The target is large ribosomal subunit protein uL11 from Desulfitobacterium hafniense.

Target sequence: MAKKVVGLVKLAINAGKANPAPPVGPALGQHGVNIMAFCKEYNERTKDQAGLIIPVEITVYEDRSFTFITKTPPASILLKKAANINSGSSEPNRKKVAQVSKTKVREIAETKMKDLNAASVEAAMSMVEGTARSMGITIVEG

Starting minibinder sequence: SREARRQRAMYENAKRELAELGPEPGMLREFLRLLERVRTARSREEVDRVLVELMTRMLEYDLARQ

This is the structural model for those sequences.
């Protein structure tokens, strides 16, 4: 039998770096959620994603237990990070416009597959490319 | 008030977590001092600040003794 949900908490937390600082501690504390347990579980689950800010949705149950799901960061955040890295590492300083390679677009699409209702990686790539274009990020071969 | 209910909820939650942690007597005294500061805090900012200090120290203590 499913437990009754009494709260939903949505946060964005640096991977591996959940701690009682705001917004985590105050948000969970007021719902009676075990803050230390959450921090330990979140950090373990996200330890291999350092450098990313991971959205999390925390479901709070009437017995003060919780579950949570992690989501991938928004494509815009992933694209901004990738465009800065590609501009600095793979292209000489001849560009004034942020750029992302197709290879990096594929990596982002694969990361986002669990959150997207795309039928394939190629469809997910098309969605990510659309976001990049709306942000003014140039997509290059490589 | 809404803030008073929030503060009480956060105090009760921290109190439960402290009880579950079961620290050694010296650390328990220090955590209890911080817990009382959560209860007697006069502003939302003070509640949050003291809660952060308490819970951070409790987490660090728990991890260190593992």
């Amino acid at each position: 039998m499913a437990k009754k949900v009494v709260g939903l908490v949505k946060l964005a937390i640096n991977a591996g770096k959940a701690n009682p600082a705001p917004p985590v501690g105050p948000a969970l504390g007021q719902h009676g959620v075990n803050i230390m347990a959450f921090c330990k579980e979140y950090n373990e689950r996200t330890k291999d994603q350092a450098g990313l800010i991971i959205p999390v949705e925390i479901t709070v149950y009437e017995d003060r237990s919780f579950t949570f799901i992690t989501k991938t960061p928004p494509a815009s955040i992933l694209l901004k990070k990738a465009a800065n890295i590609n501009s600095g590492s793979s292209e000489p300083n001849r560009k004034k416009v942020a750029q992302v390679s197709k290879t990096k677009v594929r990596e982002i699409a694969e990361t986002k597959m669990k959150d997207l209702n795309a039928a394939s990686v190629e469809a997910a790539m098309s969605m990510v490319e659309g976001t990049a274009r709306s942000m003014g990020i140039t997509i290059v071969e490589g | 008030s809404r803030e008073a209910r929030r503060q009480r909820a956060m105090y009760e939650n921290a109190k439960r977590e402290l009880a579950e942690l079961g620290p050694e007597p010296g650390m328990l005294r220090e955590f209890l001092r911080l817990l009382e500061r959560v209860r007697t805090a006069r502003s939302r900012e003070e509640v949050d600040r003291v809660l952060v200090e308490l819970m951070t120290r409790m987490l660090e203590y728990d991890l260190a003794r593992q």

Nothing here is measured: all structures and effects on binding are computed predictions.

## Design 1: N13→S

With N13→S, the binder is predicted to bind far less readily than the starting sequence, the first reference. In helix 1, binder N13 rests against target G29 and G32 and hydrogen-bonds to the V33 backbone. Serine may be too short to do the same, but the mutant has no reliable pose in which to check.

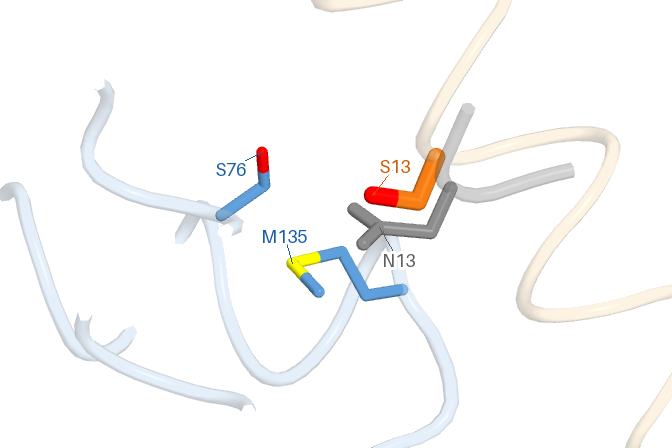
N13→S near target S76 and M135, with the old binder overlaid on the new pose, the old side chain gray, the new one orange and target residues blue. Dashes in these pictures mark polar contacts in a single prediction; the description keeps to bonds found in a majority of the models.

## Design 2: L59→F

L59→F seems to help predicted binding. In helix 3, leucine touches target M36 and K40, whereas phenylalanine reaches N19, P20, M36 and C39. The broader ring plausibly bridges the target's loop and helix better. Binder R16 also gains a hydrogen bond to the target G32 backbone, while binder L63 leaves target K40. This becomes the reference.

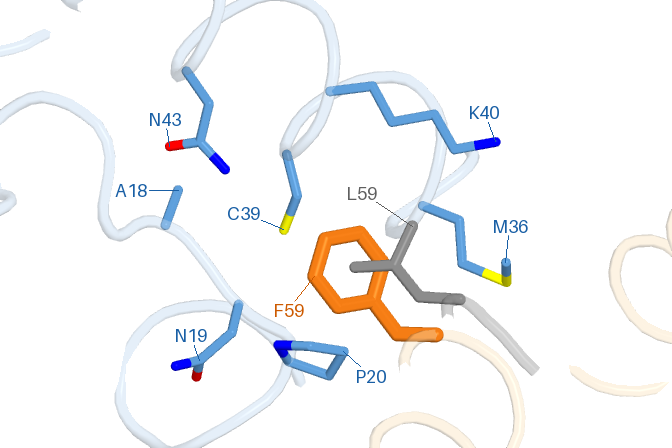
L59→F among target N19, P20, M36, C39 and K40.

## Design 3: N13→H, E17→N, D62→Y

The variant with N13→H, E17→N and D62→Y has much lower predicted affinity. In the reference, binder N13 and E17 hydrogen-bond to the target backbone at V33, I35 and M36, and binder D62 forms a salt bridge with target K40. These polar anchors all change together and the pose becomes uncertain, so no single mutation can be blamed.

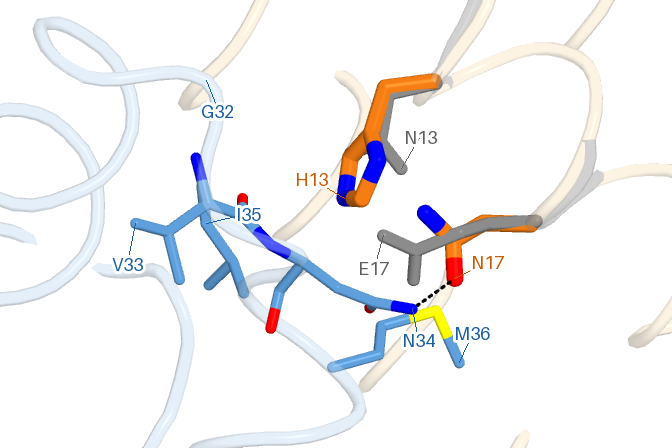
N13→H and E17→N beside target G32 through M36, with the old binder overlaid on the new pose.

## Design 4: A19→E, D48→E, F59→M

Evaluated together, A19→E, D48→E and F59→M hurt modelled binding. Binder position 19, in helix 1, has no lasting target contact either way, while E48, in helix 3, picks up target P26. Methionine keeps the ring's contacts except target N19, and binder R16 loses its backbone hydrogen bond. Those losses may outweigh the gain, though the mutations are not separated here.

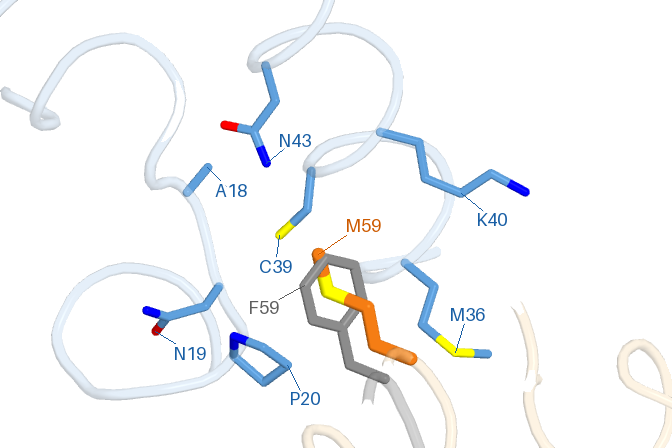
F59→M among target N19, P20, M36 and C39.

## Design 5: N13→I

For N13→I, the computed verdict is strongly detrimental. Isoleucine's side chain cannot hydrogen-bond to the target V33 backbone, and the binder can no longer be placed with confidence. Together with the serine result, this suggests that asparagine's particular shape and polarity suit the site.

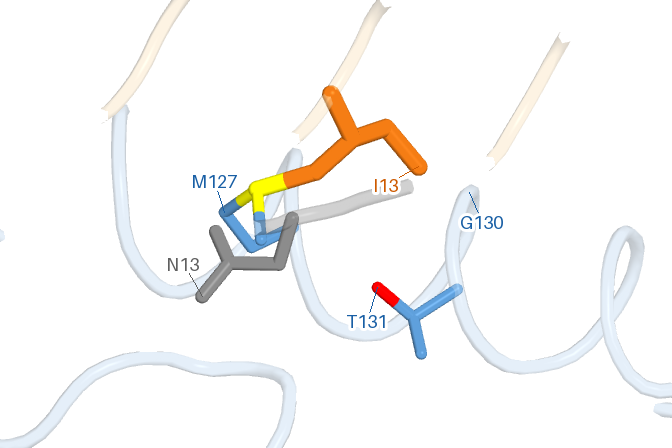
N13→I near target M127, G130 and T131, with the old binder overlaid on the new pose.

## Design 6: E53→R, F59→M

Predicted binding with E53→R and F59→M worsens. Neither residue at binder position 53, in helix 3, steadily touches the target, and methionine meets the same target residues as the ring. The losses lie in helix 1: binder M10 leaves target P26 and G29, and binder R16 loses its bond to target G32. A small shift in seating may be responsible.

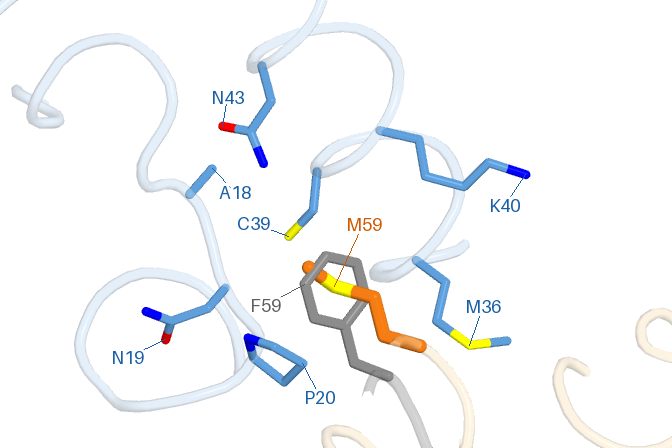
F59→M beside target N19, P20, M36 and C39.

## Design 7: T56→V

With T56→V, the binder is expected to bind far less readily. Binder T56, in helix 3, only grazes target P20 and A21, yet replacing its hydroxyl with a methyl leaves no dependable pose. The contacts do not explain so large an effect.

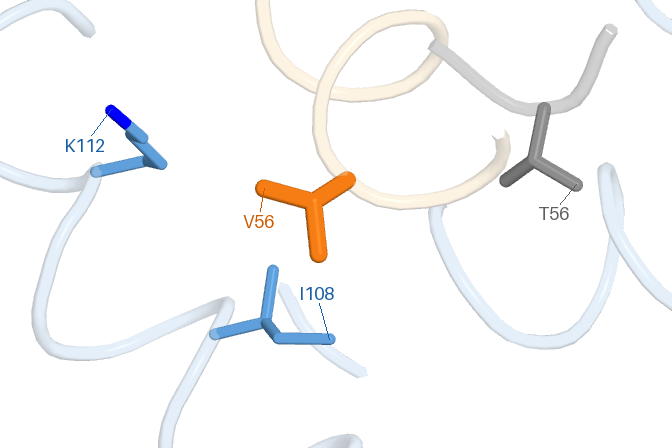
T56→V near target I108 and K112, with the old binder overlaid on the new pose.

## Design 8: N13→V, D48→E, F59→L

The combination of N13→V, D48→E and F59→L seems to hurt predicted binding. Valine lies against target G29, G32 and I35 without the V33 hydrogen bond, so a pose can survive without that bond. Binder E48 touches target P22, while L59 returns to target M36 and K40, giving up N19, P20 and C39. Binder E17 also loses its bond to target M36. Any of these losses could contribute.

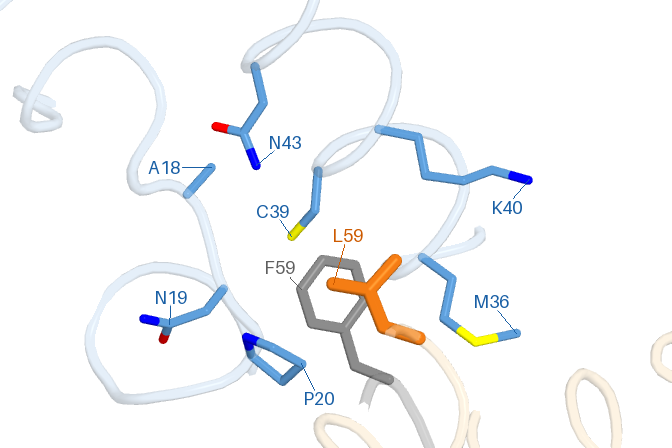
F59→L among target N19, P20, M36, C39 and K40.

## Design 9: F59→M

F59→M alone is predicted to be probably affinity-lowering. Methionine holds target P20, M36 and C39 but misses N19. Binder R16 again loses its bond to target G32, while binder V52 gains target P20. The ring appears to fit better in this background, and design 2 remains the reference.

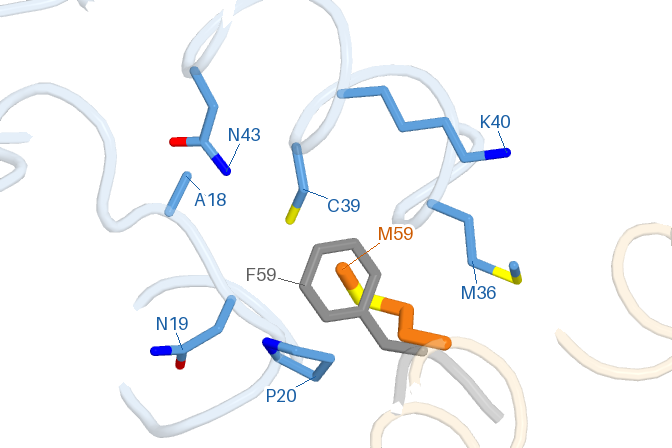
F59→M with target N19, P20, M36 and C39.

## Design 10: E17→L, M27→E, F59→M

Evaluated together, E17→L, M27→E and F59→M help modelled binding. Leucine keeps only the contact with target N34, dropping glutamate's backbone bonds, and methionine misses target N19. Binder E20 loses its bond to target N34, and binder D62 its salt bridge, though binder V52 gains target P20.

These changes, mostly losses, do not explain the result. Binder position 27, in helix 2, has no steady target contact, so any effect there is presumably indirect. All three mutations pass into the new reference.

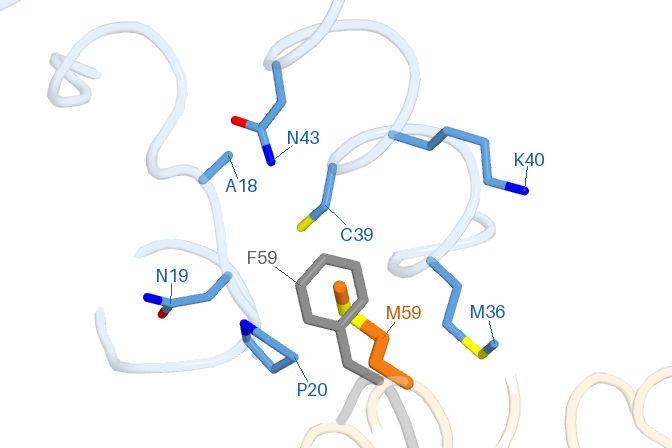
F59→M next to target N19, P20, M36 and C39.

## Design 11: M59→F

For M59→F, the computed verdict is detrimental. The ring adds target N19 and K40 to methionine's contacts, and binder N13 and E20 gain hydrogen bonds. However, binder R6 loses its bond to target Q30, and binder M10 and D48 both leave target P26. With leucine at binder position 17, the ring may seat the helices less favorably, so the preference at 59 seems to depend on context.

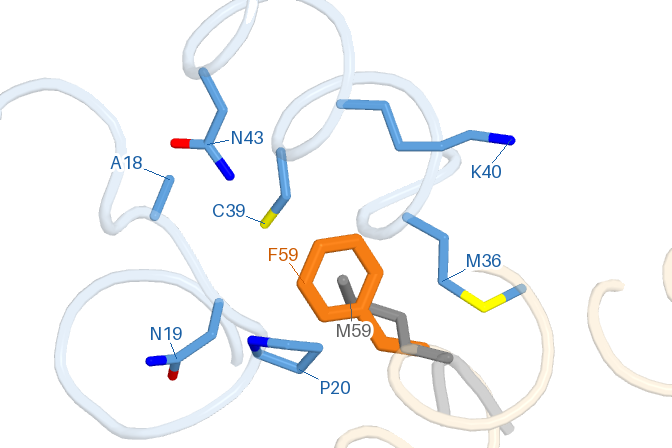
M59→F among target N19, P20, M36, C39 and K40.

## Design 12: L17→E, M59→F

Predicted binding with L17→E and M59→F improves slightly over design 10. Glutamate recovers the backbone bonds to target I35 and M36, and the ring reaches target N19. Binder E20 and D62 regain their polar links to target N34 and K40, while binder V52 leaves target P20 and A21.

Only L17→E separates this from design 11, so glutamate is favored alongside the ring. This new reference also differs from design 2 only by M27→E, which points to a benefit from that mutation.

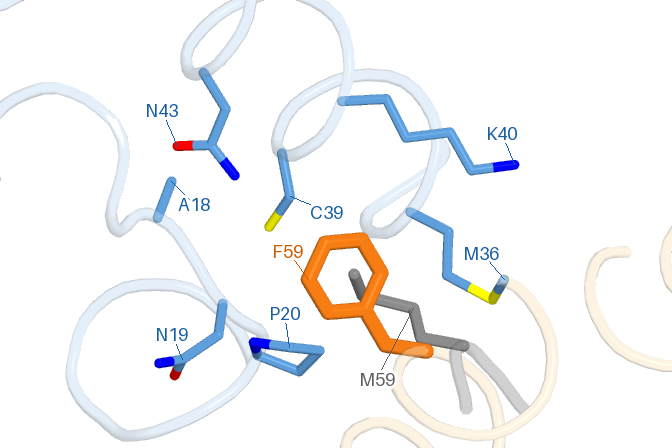
M59→F beside target N19, P20, M36 and C39.

## Design 13: L51→A

With L51→A, the binder is predicted to bind less readily. Binder L51, in helix 3, brushes target G25 and P26, whereas alanine makes no lasting contact. Binder M10 also loses target G29, although binder A9 gains target Q30. The smaller side chain probably leaves space unfilled against the target helix.

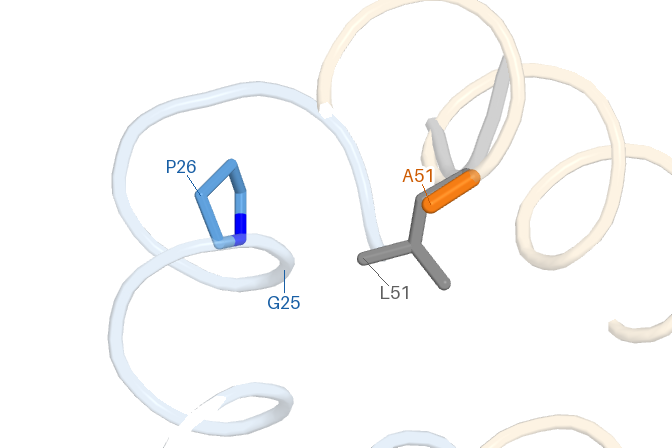
L51→A opposite target G25 and P26.

## Design 14: R16→F, F59→D

The variant with R16→F and F59→D has much lower predicted affinity. It removes the like-charge pairing of binder R16, in helix 1, with target R64, but also puts a short, charged side chain where the ring covered target P20, M36 and C39. No trustworthy pose results. The cost of burying a carboxylate is a plausible cause, though neither mutation is tested alone.

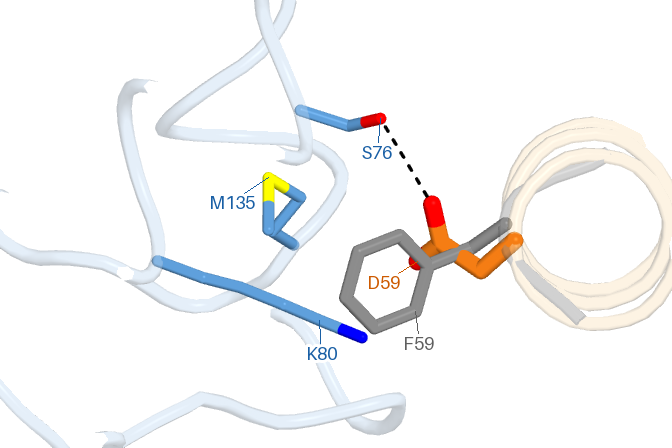
F59→D near target S76, K80 and M135, with the old binder overlaid on the new pose.

## Design 15: L51→Y

Evaluated against design 12, L51→Y slightly helps modelled binding. Where leucine only skims target G25 and P26, tyrosine settles against G25, G29 and I35. Glycines leave the helix backbone exposed, which likely suits a flat ring, and the preference for bulk agrees with the alanine result. The mutation is kept.

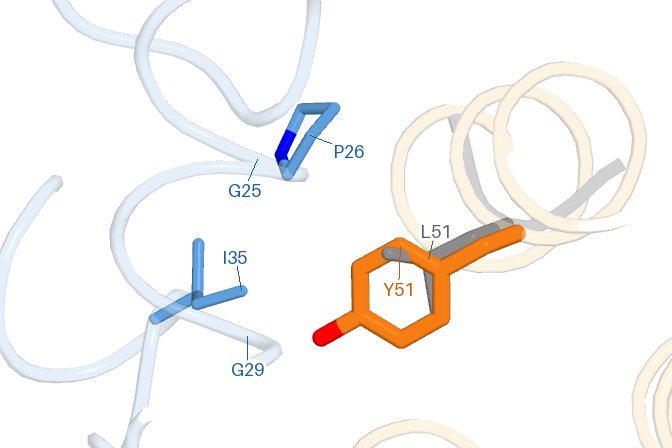
L51→Y among target G25, P26, G29 and I35.

## What the target wants

Design 15 is the best overall. It carries M27→E, L51→Y and L59→F and is predicted to bind far better than the start, with a confidently modelled interface.

Final sequence: SREARRQRAMYENAKRELAELGPEPGELREFLRLLERVRTARSREEVDRVYVELMTRMFEYDLARQ

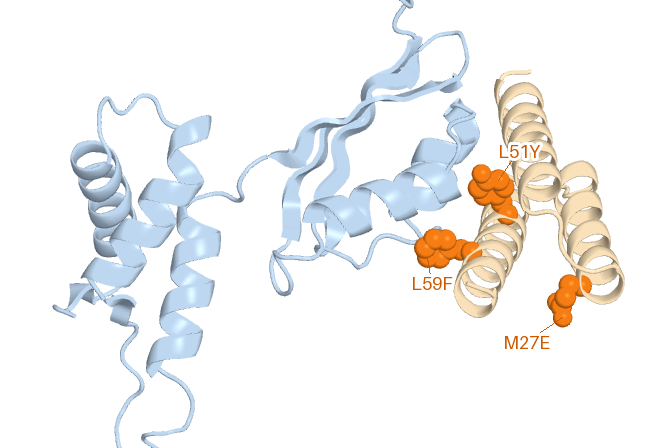
The whole final complex, with the target pale blue, the binder pale orange and side chains that differ from the start as orange spheres.

On binder helix 1, the predictions favor polar side chains that reach the target backbone: N13 for target V33, and E17 for target I35 and M36. Around them, binder R6 and E20 hydrogen-bond to target Q30 and N34, and binder M10 covers target P26, G29 and Q30.

On helix 3, they favor aromatic bulk: binder Y51 against target G25, G29 and I35, and binder F59 across target N19, P20, M36 and C39. Methionine at 59 is preferred only in the background containing binder L17. Binder V52, M55 and M58 extend the nonpolar face, and D62 pairs with target K40. Off the interface, glutamate at binder position 27 appears useful.

The predictions argue against replacing binder N13, shrinking L51 or changing T56 to valine. Less certainly, they also disfavor aspartate at binder position 59.